# Reading a minibinder interface through its mutations

The target is a helix-turn-helix transcriptional regulator from Phenylobacterium sp.: MMDRQSFSALKQFEDLPASAYVKRPVVQALFGGISDEEVRRRTMDGRIPKPTKLGSRNNIWQVGQLREALARLQAGAA

The starting design is an 88-residue minibinder: GPEDEAPLPIPGNENGPPPTVEIDGHKISLTKSKKEIRKEIRETIKKIKNPKYPVINIILPKGSPGNEEIKKKVLKIIVDVLDELEEQ

The binder meets the site with a loop, its third strand and its second helix. Loop residues Tyr53, Pro54 and Val55 rest against target Gln5, Pro25, Lys23 and Leu16, and Ile56 in the strand pairs its backbone with target Tyr21. The helix lays Leu75 and Val79 against a patch around target Leu54, while Asp83 and Glu86 reach polar groups nearby.

All structures and binding outcomes here come from computation, not experiment. Each variant is built on and compared with the template, the best design so far.

## 1. E5K and E68K

These mutations are predicted to be advantageous, and the variant becomes the template. Neither loop position 5 nor helix position 68 steadily touches the target, before or after. The binder's more positive charge might matter, but the contacts offer no explanation.

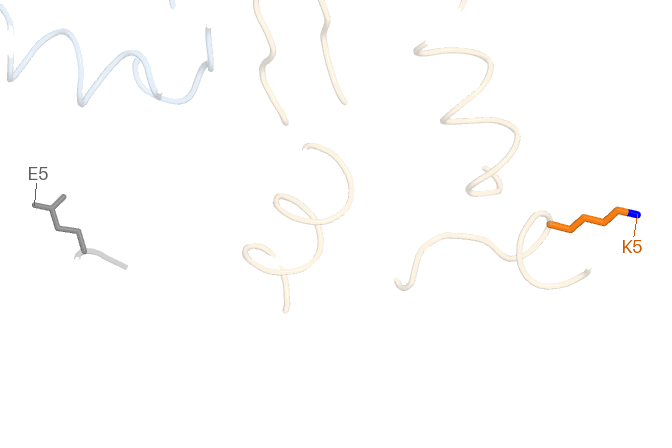
E5K, with the old binder overlaid on the new pose and no target residue near enough to draw; close-ups show old side chains gray, new ones orange and target residues blue. Each close-up shows one of several predicted models, with close polar atoms joined by dashes; a bond that most other predictions lack is treated as absent in the text.

## 2. N50Q and Y53I

The pair is predicted to be severely damaging. In the template's loop, Asn50 only grazes target Gln5, whereas Tyr53 packs against target Gln5 and Pro25. The variant cannot be placed reliably, perhaps because isoleucine lacks the ring's broad face.

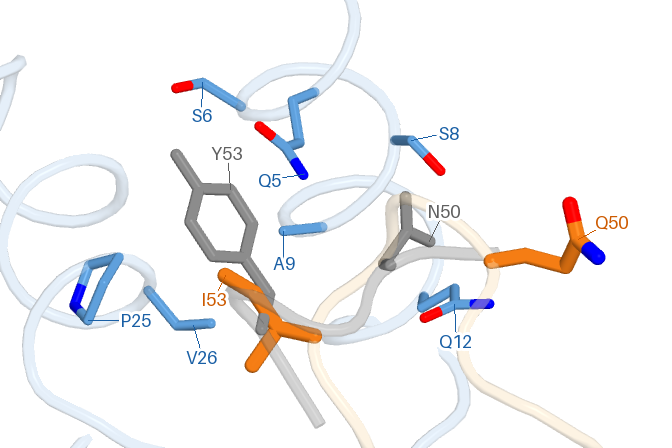
N50Q and Y53I with target Gln5, Ala9, Pro25 and Val26.

## 3. P51A and K52Q

A much weaker binder is expected. Loop position 51 has no steady contact either way, and Gln52 brushes target Pro25 much as Lys52 does. These contacts leave the loss unexplained, though removing proline could loosen the loop.

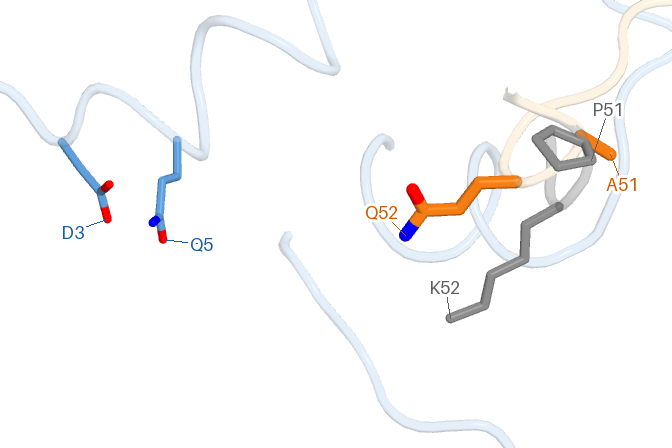
P51A and K52Q with target Asp3 and Gln5.

## 4. K52Y and D83E

Together these are predicted to destabilize the complex greatly, and no dependable pose emerges. Lys52 is peripheral, but Asp83 hydrogen-bonds to target Ser56 and Asn58. Glutamate keeps the charge, yet its extra carbon may overshoot those partners.

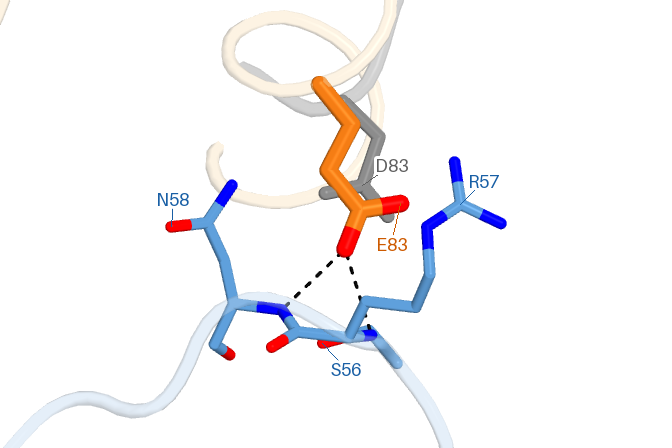
D83E with target Ser56, Arg57 and Asn58.

## 5. V55I and L75I

This variant is expected to bind far more weakly. The template's Val55 touches target Leu16, and Leu75 fits among target Tyr21, Leu54 and Ile60. Both replacements remain hydrophobic, yet the pose becomes uncertain, suggesting that shape matters too.

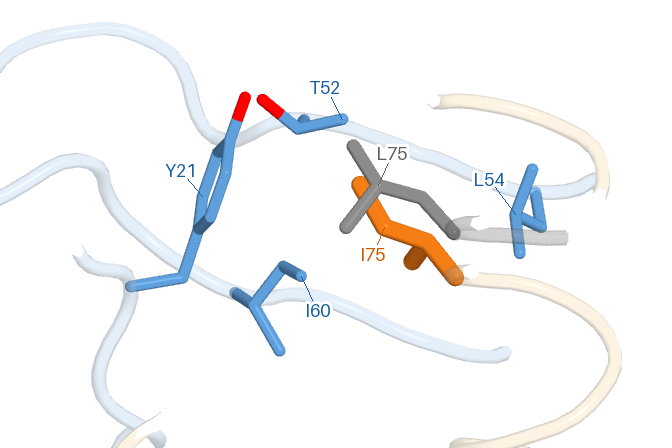
L75I with target Tyr21, Leu54 and Ile60.

## 6. K71A and K76F

These helix mutations are predicted to be highly damaging, leaving no trustworthy pose. Lys71 packs against target Tyr21, while Lys76 lies along target Leu54 and hydrogen-bonds to its backbone. Alanine lacks lysine's reach, and phenylalanine's side chain cannot donate that bond.

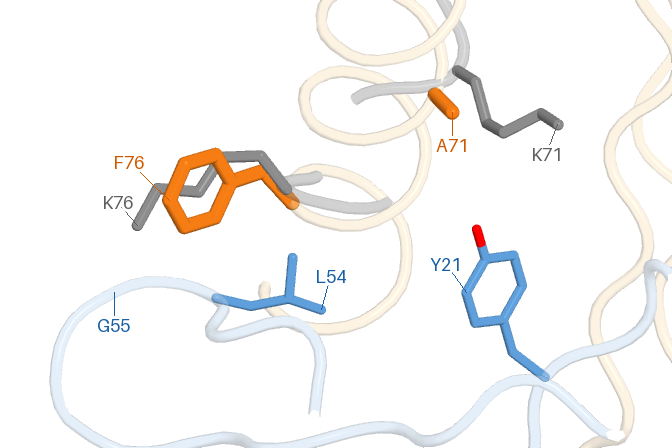
K71A and K76F with target Tyr21, Leu54 and Gly55.

## 7. K52E and P54M

The combination is predicted to stabilize the complex greatly and becomes the template. Where Lys52 brushed the like-charged target Lys23, Glu52 forms a salt bridge, replacing the one from binder Glu86. Met54 packs against that lysine, as proline did. Charge complementarity is a plausible cause, but methionine's contribution cannot be separated.

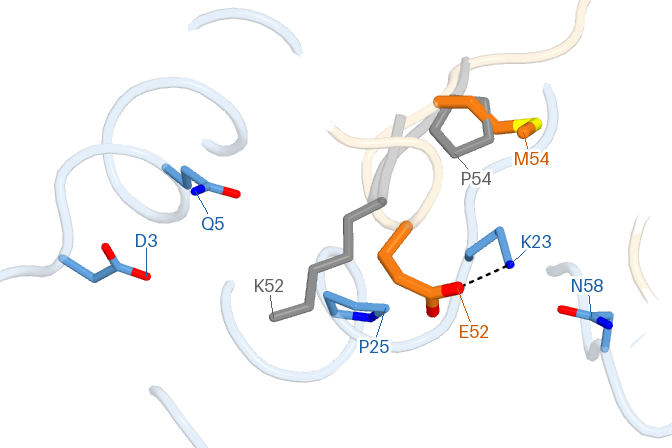
K52E and P54M with target Gln5, Lys23, Pro25 and Asn58.

## 8. V55T and D83N

Predicted binding is much weaker. Thr55 still meets target Leu16, but Asn83 loses aspartate's hydrogen bonds to target Ser56 and Asn58, and binder Lys76 releases target Leu54. The carboxylate may help hold the helix in place.

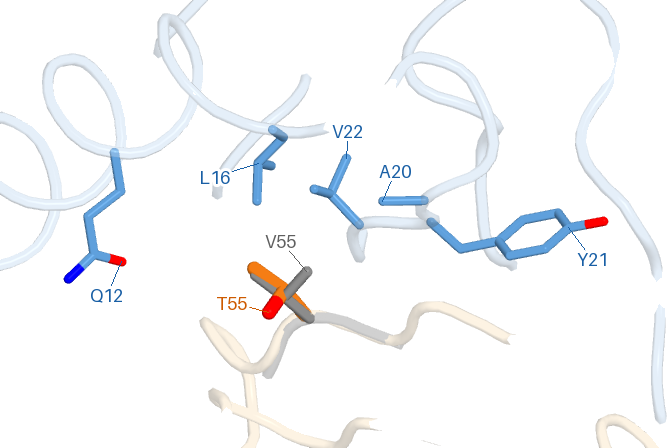
V55T with target Leu16, Ala20 and Val22.

## 9. E52N and L75R

These mutations are predicted to be very damaging. Asn52 trades the salt bridge to target Lys23 for a backbone hydrogen bond. Arg75 hydrogen-bonds to target Tyr21 but abandons target Leu54 and Ile60, which probably suit a nonpolar partner. The whole pose shifts.

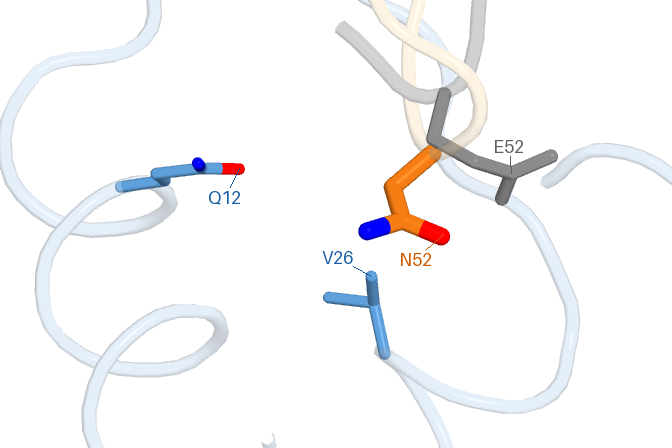
E52N with target Gln12 and Val26, the old binder overlaid on the new pose.

## 10. Y53V and E86R

The complex is predicted to be sharply destabilized. Val53 leaves target Gln5 and Pro25 for target Leu16, and Arg86 touches target Asn58 without glutamate's hydrogen bond. The binder moves, losing both its Glu52 salt bridge and Ile56's backbone pairing.

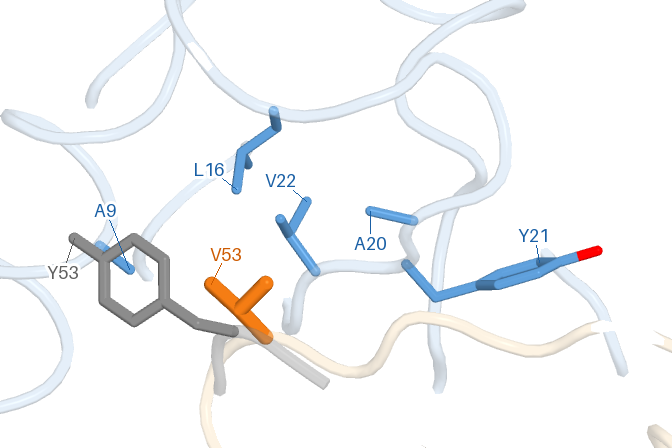
Y53V with target Ala9, Leu16 and Val22, the old binder overlaid on the new pose.

## 11. V55A and D83F

Expected binding falls steeply. Ala55 still reaches target Leu16, while Phe83 leans on target Arg57 and cannot supply aspartate's hydrogen bonds. Binder Glu52 and Met54 also lose target Lys23, so the disturbance spans both helix and loop.

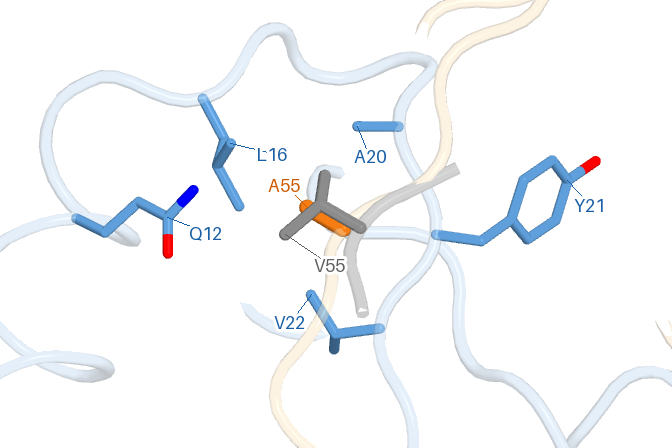
V55A with target Leu16, Ala20 and Val22.

## 12. P51Q and E86A

This pair is predicted to be strongly damaging. Gln51 skims target Lys23 just as proline does, but Ala86 gives up the hydrogen bond to target Asn58. The Glu52 salt bridge and some Tyr53 packing disappear too, possibly because proline helps shape their loop.

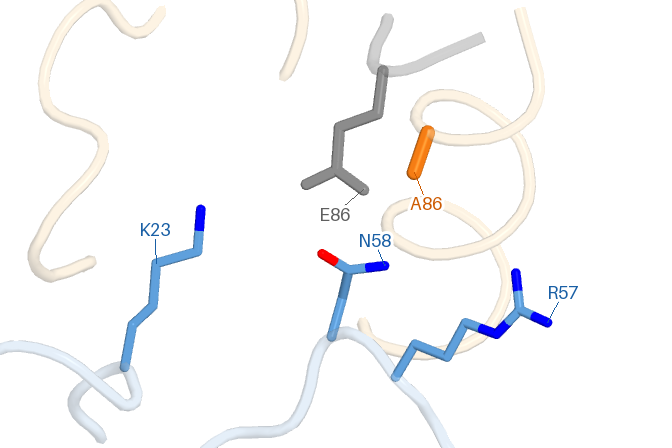
E86A with target Lys23, Arg57 and Asn58.

## 13. Y53L and E87Q

The variant is expected to be a weaker binder. Tyr53 covers target Gln5, Ala9 and Pro25, whereas Leu53 merely brushes target Pro25 and Val26. Near the helix end, neutral Gln87 loses glutamate's salt bridge to target Arg57. Either loss could be responsible.

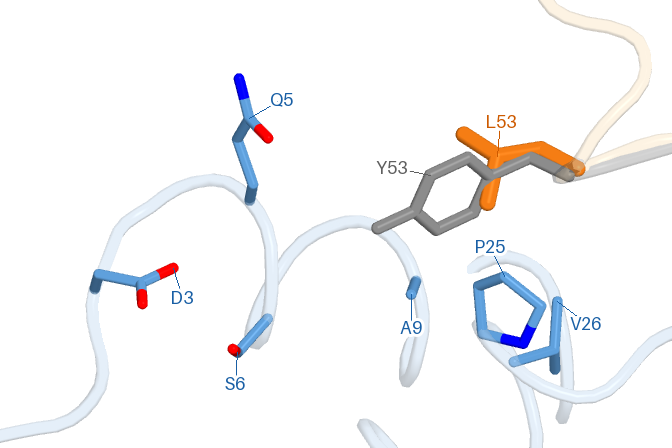
Y53L with target Gln5, Ala9, Pro25 and Val26.

## 14. I56D and E87M

A large destabilization is predicted, with no reliable pose. Ile56 pairs with target Tyr21 through its backbone, but side chains still matter: aspartate favors strands poorly and is costly to bury. Methionine, meanwhile, cannot replace Glu87's salt bridge to target Arg57.

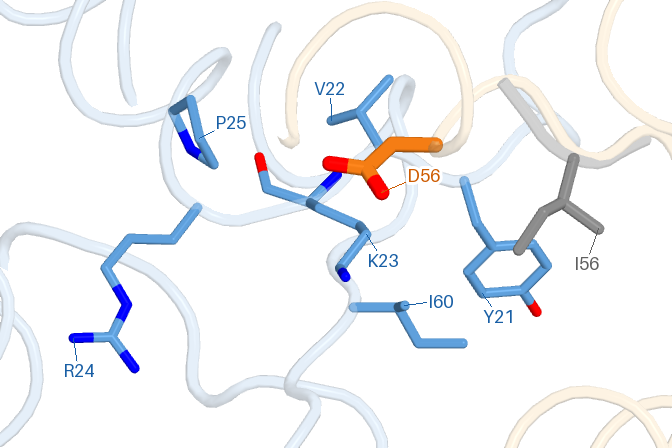
I56D with target Tyr21, Val22 and Ile60, the variant overlaid on the template's pose.

## 15. D83S and E86K

Removing these acids is predicted to be severely damaging. Asp83 and Glu86 both hydrogen-bond to target Asn58, but neither replacement keeps a steady contact, and binder Lys71 and Lys76 disengage. Added positive charge probably sits poorly near target Lys23 and Arg57.

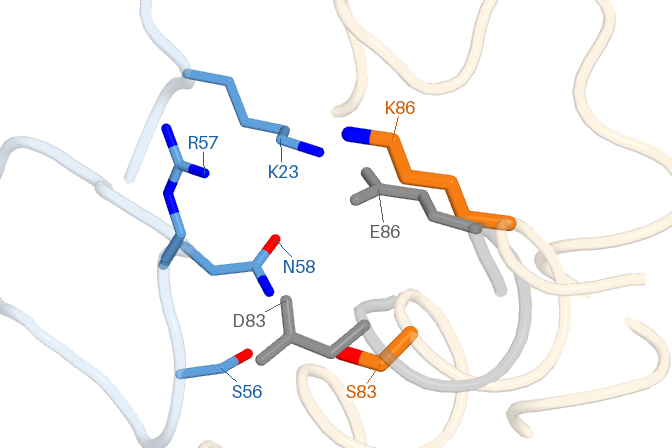
D83S and E86K with target Lys23, Ser56, Arg57 and Asn58.

## 16. Y53T and V55L

These loop mutations are predicted to destabilize the complex. Thr53 touches only target Ser6, surrendering the tyrosine's contacts. Leu55 keeps target Leu16 and adds target Gln12, apparently too little compensation, as binder Asn57 and Glu87 also lose their polar links.

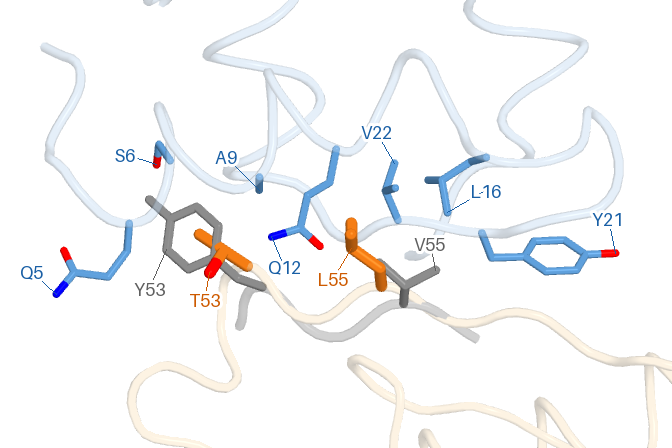
Y53T and V55L with target Gln5, Ser6, Gln12 and Leu16.

## 17. K71Q and V79L

The pair is predicted to be tolerated, with essentially no change, so the template stays. Gln71 hydrogen-bonds to target Tyr21 in place of lysine's packing. Leu79 keeps valine's contacts with target Leu54, Ser56, Asn58 and Ile60, suggesting room for a slightly larger hydrophobe.

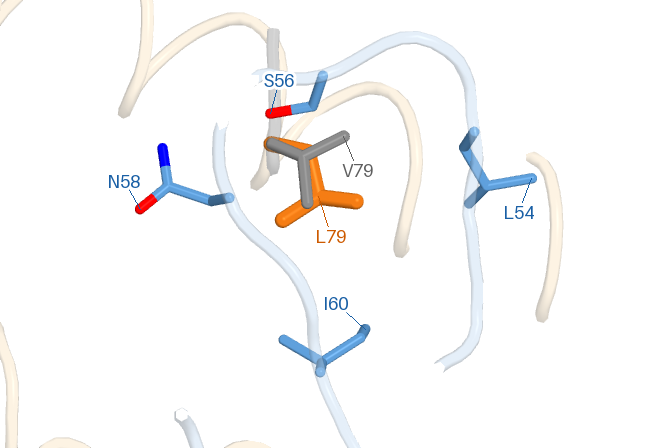
V79L with target Leu54, Ser56, Asn58 and Ile60.

## 18. I56F and E87I

A weaker binder is expected. Phe56 preserves the backbone pairing and adds packing against target Tyr21 and Ile60. However, Ile87 swaps the salt bridge to target Arg57 for a backbone bond to target Asn58, and binder Glu52 loses target Lys23. The lost charge pairs may outweigh the packing.

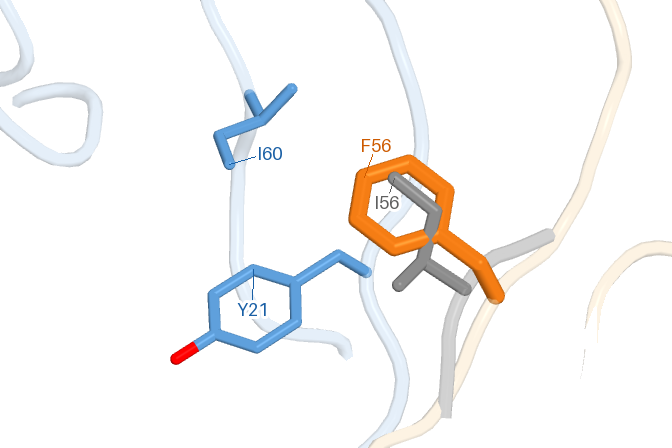
I56F with target Tyr21 and Ile60.

## 19. V55T and I56E

These mutations are predicted to be highly damaging, and the binder finds no convincing placement. They put polar side chains where Val55 meets target Leu16 and Ile56 pairs with target Tyr21. As with Asp56, an acid seems ill-suited to this strand.

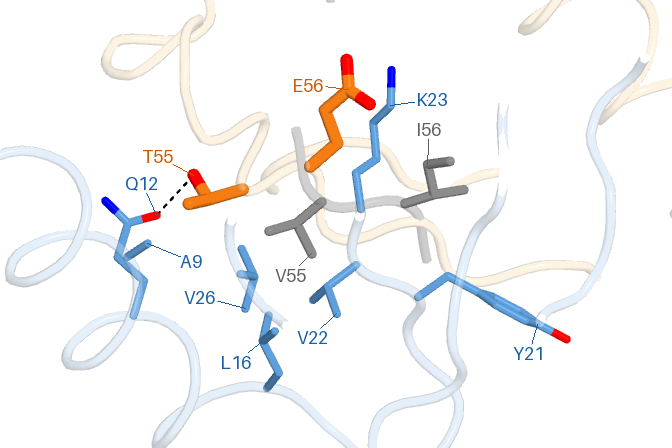
V55T and I56E with target Leu16, Tyr21, Val22 and Lys23.

## What the target wants

The best design is variant 7, which carries E5K, E68K, K52E and P54M: GPEDKAPLPIPGNENGPPPTVEIDGHKISLTKSKKEIRKEIRETIKKIKNPEYMVINIILPKGSPGNKEIKKKVLKIIVDVLDELEEQ

Its interface is confidently modelled, and it is expected to bind far more strongly than the starting design.

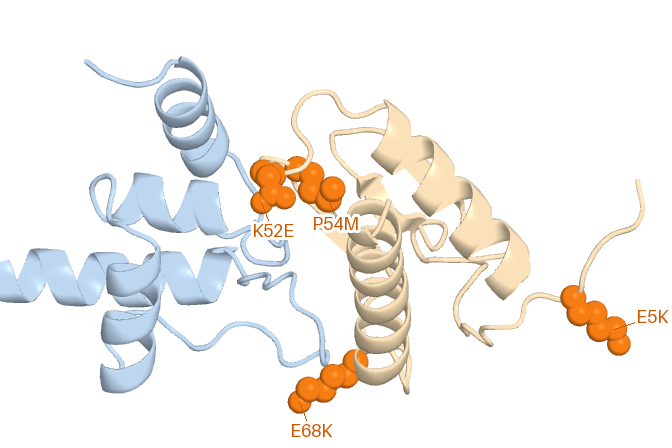
The final complex, with the target pale blue, the binder pale orange and side chains that differ from the start as orange spheres.

Because mutations come in pairs, individual preferences remain inferences. In the binder's loop and strand, the predictions favor Glu52 and Met54 against target Lys23, a broad Tyr53 ring over target Gln5, Ala9 and Pro25, and nonpolar Val55 and Ile56 beside target Leu16 and Tyr21.

Along the helix, they favor Leu75 and either valine or leucine at 79 against target Leu54 and Ile60, with Lys76 bonding to the target backbone. Lysine or glutamine serves at 71. The helix should end in acids: Asp83 for target Ser56 and Asn58, Glu86 for target Asn58, and Glu87 for target Arg57.

The predictions argue against replacing Pro51, shrinking Tyr53, putting charge at 56 or 75, or giving up those acids. Even conservative changes to Leu75 or Asp83 warrant caution.